The binder covered a surface of a putative lumazine-binding protein from Bacteroidota where helices and strands formed a largely hydrophobic patch, bordered by loops carrying a tryptophan, a proline and acidic side chains. Every structure and effect reported here came from computational prediction of the interface, not from measurement.

The target sequence was: MEVSQEEKQGILRAIDLYVEGGRKASGKIAAEAFSPTATMSWNEEGKLKSVPIQVLIDGFDSWEPTEASYELTTLDVAEDVAIVRIESQFGPSKFADMFTLVKDGELWKIVSKVYHVKK

The starting binder was this nanobody: QVKLEESGGGLVQAGRSLRLSCAASEHISDDYDVGWFRQAPGKERESVAVIYDDGSTTSYADSVKGRFTISRDNAKKTLYLQMNSLKPEDTAVYYCAARSVRNIYSPSWGQGTQVTVSS

Numbering is sequential along each chain and follows no antibody scheme. The binder's CDR3 loop laid Tyr105 on the hydrophobic patch, while CDR2 met the target's Glu64 and Pro92. Both loops joined the framework in surrounding the target's Trp63. Each candidate was made from the best design so far, the incumbent, and its mutations were carried forward only if it replaced that design.

The first candidate carried R102K in CDR3, where Arg102 made backbone hydrogen bonds with the target's Trp42 and Tyr115 and leaned on Glu44. Swapping in R102K was predicted to leave an about equally good binder. Lysine retained only the bond to Tyr115, suggesting that the other contacts contributed little.

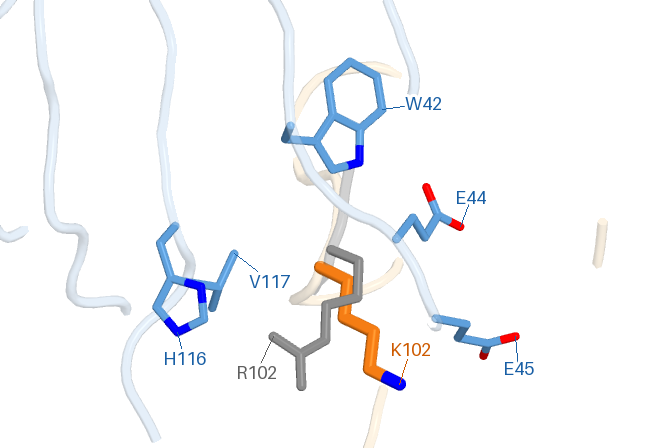
R102K is shown near target Trp42, Glu44 and Val117, with the old side chain gray, the new one orange and the target's residues blue. Dashes in these pictures mark polar contacts in a single prediction; only those that persist from model to model count as bonds in the text.

D54H and Y105W came together. Asp54 grazed target Pro92, and Tyr105 lay against target Met40, Val55, Leu56, Phe60 and Tyr115. According to the prediction, this variant bound much as the incumbent did. His54 settled against Pro92, while Trp105 gave up Val55 and reached target Phe95 and Lys113. The patch appeared to accommodate a larger ring.

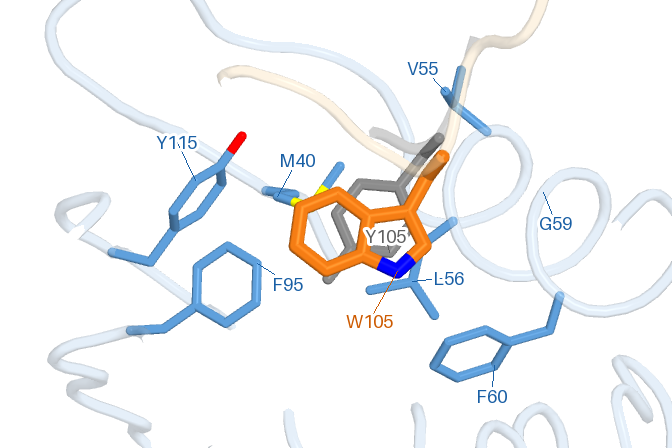
Y105W is shown among target Met40, Val55, Leu56, Phe60, Phe95 and Tyr115.

The next candidate paired D33Y with S59N. Asp33 in CDR1 lightly touched target Trp63 and Ser93, and Ser59 in CDR2 hydrogen-bonded to target Glu64. In this variant, predicted recognition of the target was far poorer. Yet Tyr33 bonded to Ser93, Asn59 kept the Glu64 bond, and further hydrogen bonds appeared nearby, so the contacts did not explain the loss.

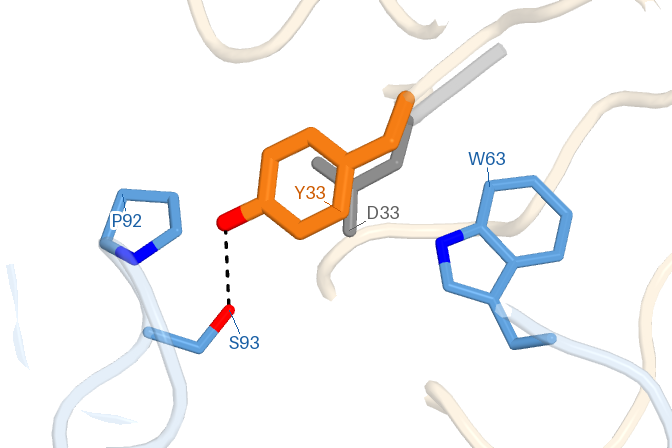
D33Y is shown beside target Trp63, Pro92 and Ser93.

I104P changed a CDR3 isoleucine that rested on target Phe95. Applied to this binder, it was predicted to be beneficial for binding, and the candidate became the incumbent. Pro104 touched the same phenylalanine. Because proline restricts the backbone, it may have steadied the loop in a shape that presented the neighboring Tyr105 well.

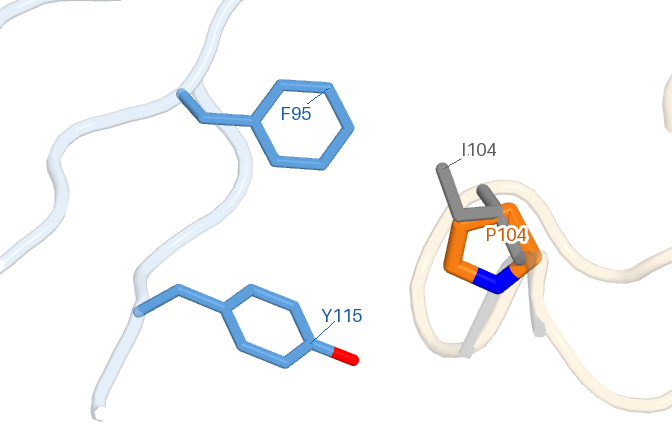
I104P is shown with target Phe95 and Tyr115.

Y52K and Y105L replaced two binder tyrosines. Tyr52 hydrogen-bonded to target Glu64 and lay against Pro92, while Tyr105 covered the hydrophobic patch and now also bonded to target Lys113. Swapping in both was predicted to leave a far weaker binder. Neither new side chain could be placed reliably. Losing aromatic contacts in two loops was a plausible cause, but the blame could not be divided.

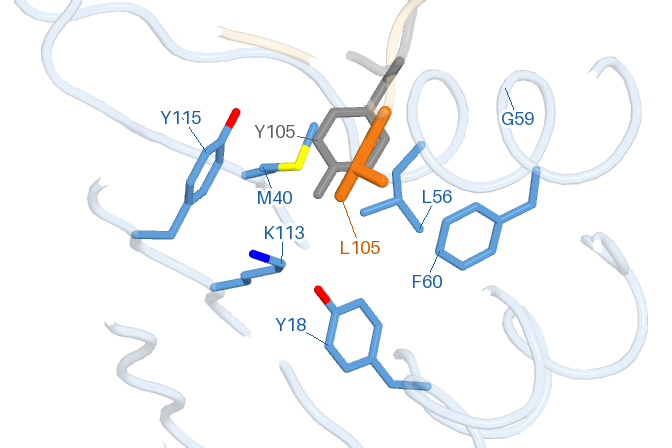
Y105L is shown with target Tyr18, Met40, Leu56, Phe60, Lys113 and Tyr115.

S100R altered a CDR3 serine that had no consistent contact with the target. According to the prediction, the variant bound better than the incumbent, which it replaced. Arg100 formed salt bridges with target Glu44 and Glu45. Its long, positive side chain probably helped by reaching an acidic loop that serine could not.

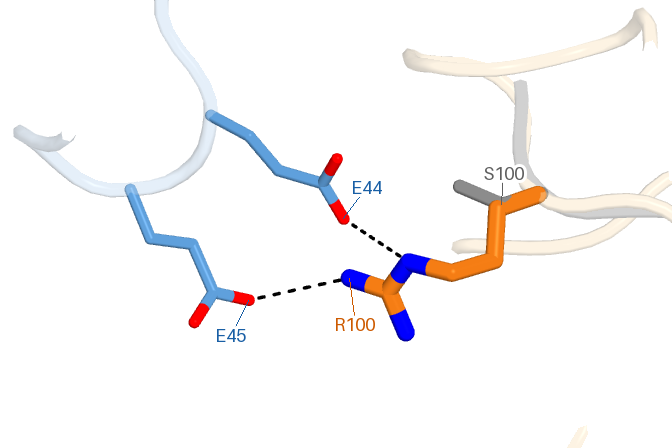
S100R is shown beside target Glu44 and Glu45.

Y52A removed the CDR2 side chain that bonded to target Glu64 and rested on Pro92. In this variant, modelled recognition was poorer. Alanine only brushed Pro92, and the binder's Tyr105 lost its bond to target Lys113. A methyl group presumably could replace neither the ring's surface nor its hydroxyl.

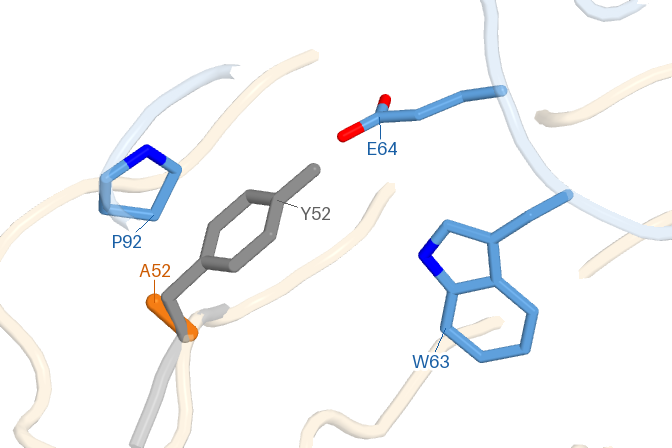
Y52A is shown with target Trp63, Glu64 and Pro92.

D53H was then combined with R102K. Asp53 formed a salt bridge with target Lys119, and Arg102 made a backbone hydrogen bond to target Tyr115. The pair was predicted to be beneficial for binding and was carried forward. His53 traded the salt bridge for contact with target Pro92 and Ser93, while Lys102 kept the backbone bond. Binder Ser47 and Tyr52 gained bonds to target Glu64 and Trp63, respectively, and binder Asp54 closed on Pro92, although Pro104 left target Phe95. Since R102K alone had been neutral, a better-seated CDR2 was the likelier explanation, but D53H was not tested alone.

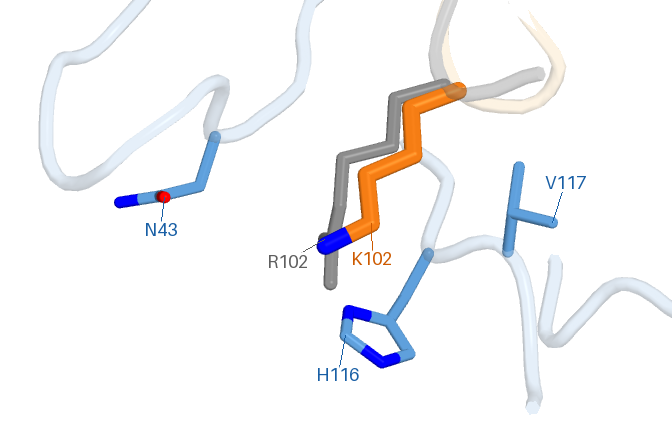
R102K is shown near target Asn43, His116 and Val117.

Y52N changed a tyrosine that by now bonded to both Trp63 and Glu64 of the target while touching Pro92. Swapping in asparagine was predicted to leave a much weaker binder. Asn52 still met Pro92 but made neither bond. Binder Ser47 also lost its Glu64 bond, and binder Asp54 and Thr57 came away from Pro92, suggesting that the tyrosine supported the contacts around it.

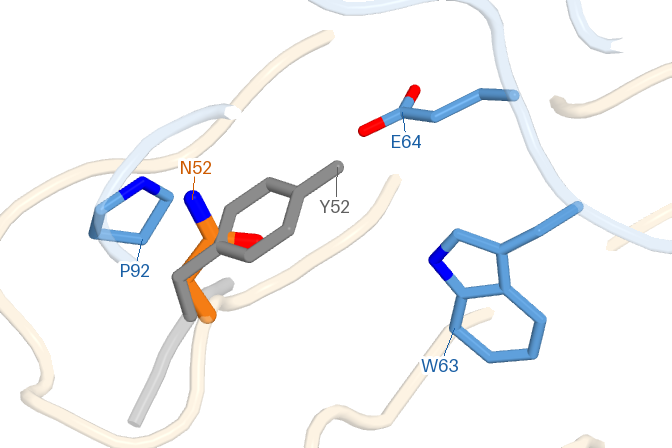
Y52N is shown beside target Trp63, Glu64 and Pro92.

Y52M put a flexible, hydrophobic side chain in place of the same tyrosine, with the same target partners. According to the prediction, it bound worse than the incumbent. Methionine preserved contact with target Pro92 but lost both hydrogen bonds, so hydrophobic bulk alone seemed insufficient.

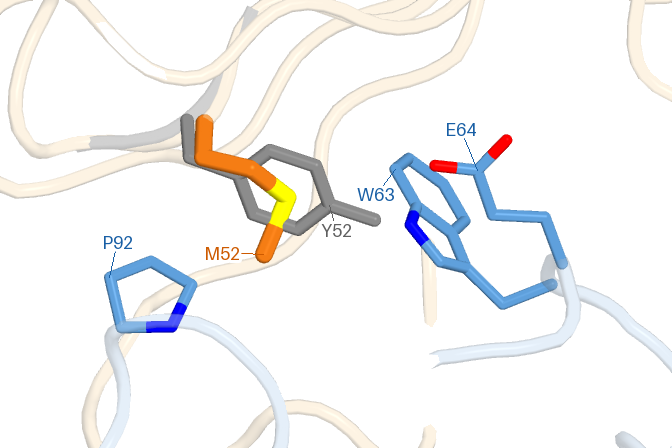
Y52M is shown near target Trp63, Glu64 and Pro92.

Another candidate joined K102R to Y105W. Lys102 made the backbone bond to target Tyr115, and Tyr105 covered the hydrophobic patch and bonded to target Lys113. In this variant, predicted recognition was essentially intact. Trp105 kept the packing and bonded to Tyr115 in place of Lys113. Arg102 kept its backbone bond and touched target Val117, but approached the like charge of target Lys119. Small gains and costs may have cancelled.

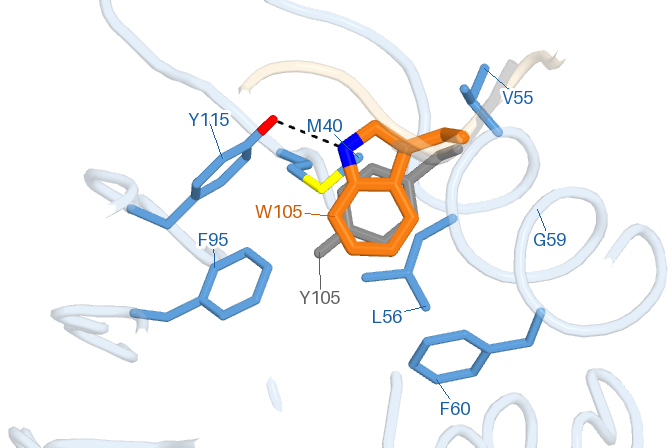
Y105W is shown with target Met40, Val55, Leu56, Phe60, Phe95 and Tyr115.

H53Y and N103L changed the histidine lying against target Pro92 and Ser93 and the asparagine resting on target Trp42. Applied together, they were predicted to be detrimental to binding. Tyr53 bonded to the Pro92 backbone, and Leu103 touched target Trp42 and Glu44. Despite other new CDR3 contacts, binder Ser47 lost its bond to target Glu64, Arg100 its bridge to target Glu45, and Tyr105 its contact with target Met40. The new side chains may have shifted both loops from a better fit.

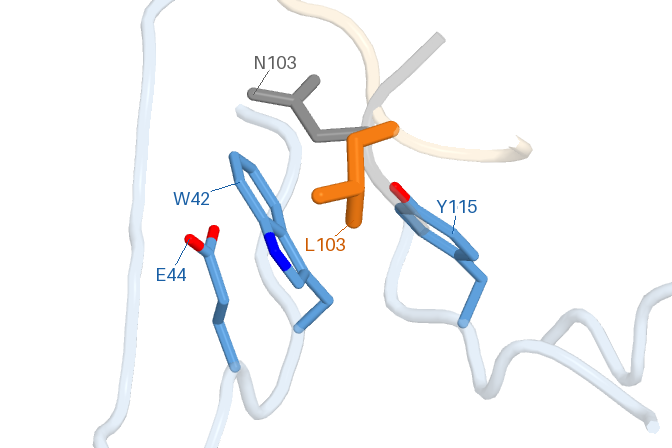
N103L is shown among target Trp42, Glu44 and Tyr115.

V34T and G35E altered adjacent CDR1 residues that only skimmed target Trp63. In this variant, computed recognition was far poorer. Thr34 made no lasting contact, and Glu35 sat near the negative charge of target Glu64. Binder Phe37, Val50 and Tyr52 lost their contacts with Trp63, although binder Pro104 gained some. Repulsion and crowding from the glutamate were plausible causes, but neither mutation was isolated.

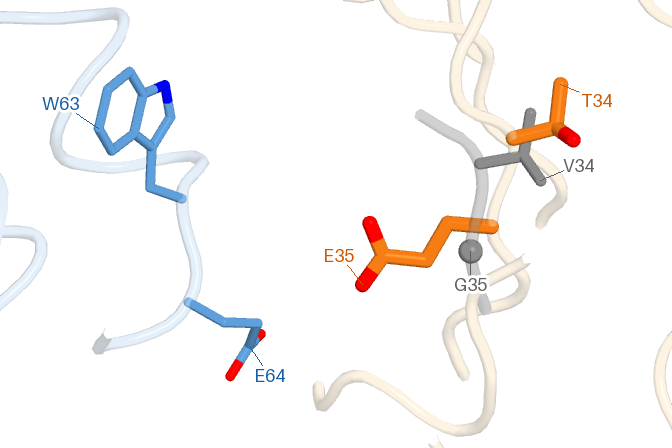
G35E and V34T are shown with target Trp63 and Glu64.

R100M removed the charge that paired with target Glu44 and Glu45. Swapping in methionine was predicted to leave about as good a binder, and arginine stayed. Met100 merely grazed Glu44. The earlier gain over serine therefore probably owed less to salt bridges than to something both long side chains offered, perhaps an effect on loop shape.

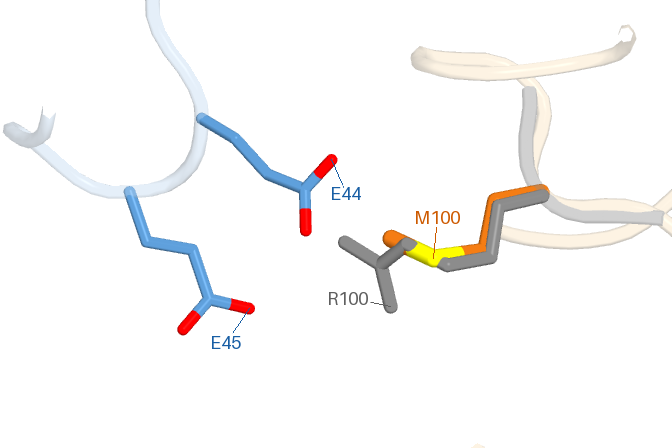
R100M is shown near target Glu44 and Glu45.

S106V changed a CDR3 serine in glancing contact with target Val55. According to the prediction, the variant bound much like the incumbent. Valine remained just as peripheral, apparently burying too little surface to matter.

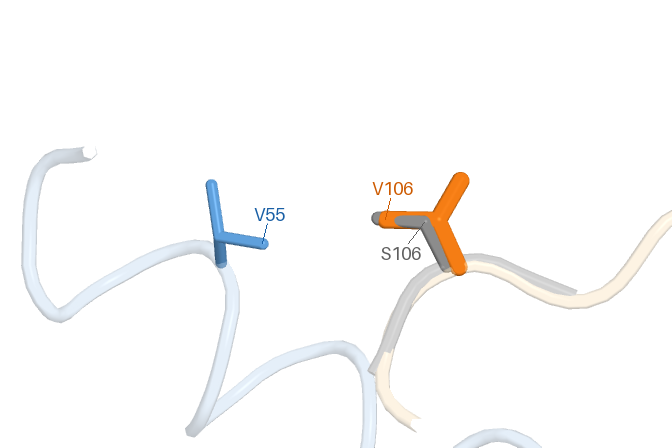
S106V is shown beside target Val55.

D33G and D54N removed two acidic groups from the binder. Asp33 had brushed target Trp63 and Ser93, and Asp54 had rested on target Pro92. Predicted recognition in this variant was far poorer. Gly33 only skimmed Trp63, Asn54 had no stable contact, and binder His53 left Pro92 and Serc93 as binder Val101 moved onto them. CDR2 seemed to have been unseated, whether by glycine's flexibility or by either lost charge.

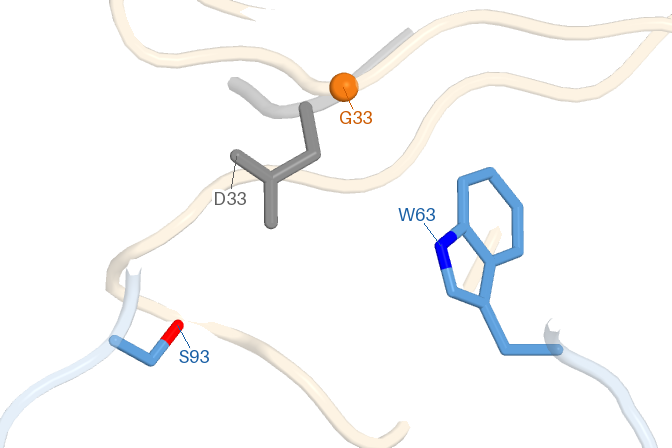
D33G is shown with target Trp63 and Ser93.

S59N was tried alone, at the serine that hydrogen-bonded to target Glu64. Applied to this binder, it was predicted to be neutral for binding. Asparagine preserved the bond. This pointed to D33Y as the likelier cause of the earlier paired loss, although the incumbent had since changed.

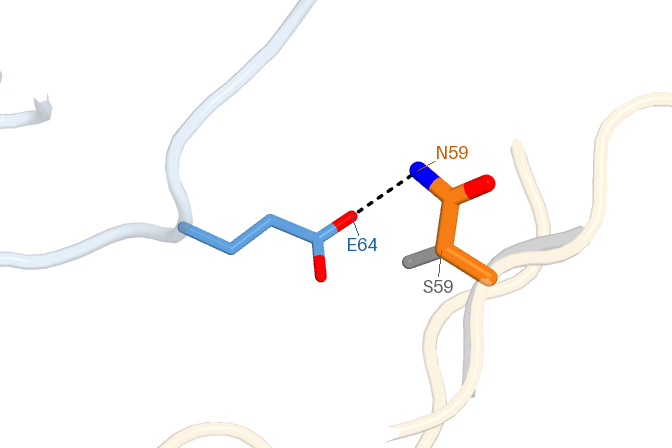
S59N is shown beside target Glu64.

T58I and V101I changed a CDR2 threonine without regular target contact and a CDR3 valine that just reached target Val117. Swapping in both was predicted to leave an about equally good binder. Neither isoleucine added contact, consistent with positions at the margin of the interface.

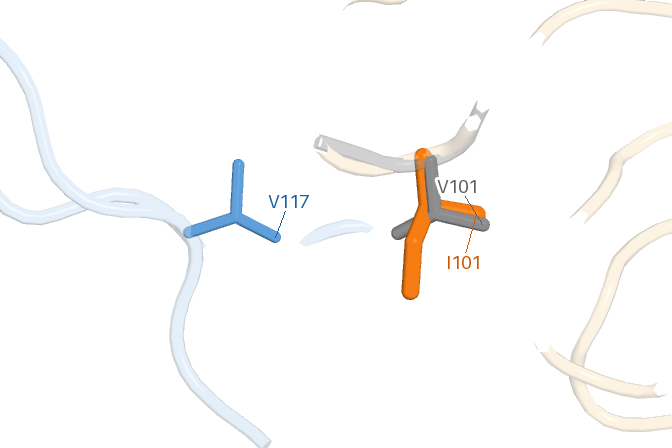
V101I is shown near target Val117.

The best design overall carried D53H, S100R, R102K and I104P. It was predicted to bind far better than the starting nanobody, with a confidently modelled interface.

Its sequence was: QVKLEESGGGLVQAGRSLRLSCAASEHISDDYDVGWFRQAPGKERESVAVIYHDGSTTSYADSVKGRFTISRDNAKKTLYLQMNSLKPEDTAVYYCAARRVKNPYSPSWGQGTQVTVSS

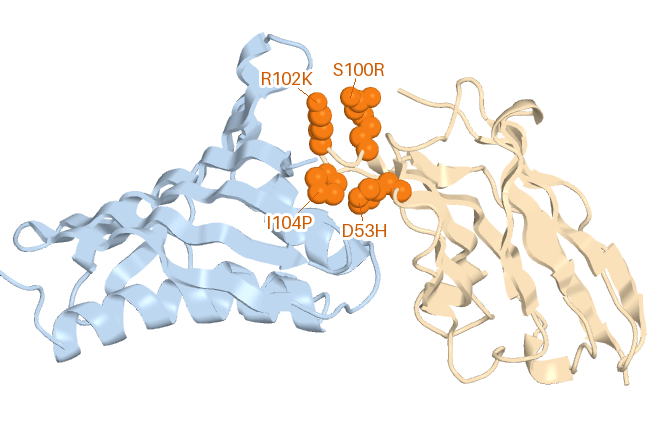
The whole final complex is shown with the target pale blue, the binder pale orange and the side chains that differ from the start as orange spheres.

The predictions favored a binder with two aromatic anchors. At position 52 they favored tyrosine, which lay on target Pro92 and hydrogen-bonded to Trp63 and Glu64, and every replacement tried fared worse. At position 105, both tyrosine and tryptophan suited the patch formed by target Met40, Val55, Leu56, Phe60 and Tyr115. The best design also enclosed target Trp63 with binder Phe37, Val50, Ala97, Arg99 and Pro107, and offered target Glu64 hydrogen bonds from Ser47 and Ser59, with asparagine also tolerated at 59.

Around those anchors, the predictions favored proline at binder position 104, a long side chain at 100 that did not need a charge, and probably histidine at 53. Either lysine or arginine served at 102, where the lasting contact was a backbone bond, while added hydrophobic bulk at 58, 101 and 106 brought nothing. On the less certain evidence of paired mutations, the predictions argued against replacing binder Asp33, placing an acid at 35 beside target Glu64, or introducing Tyr53 and Leu103 together.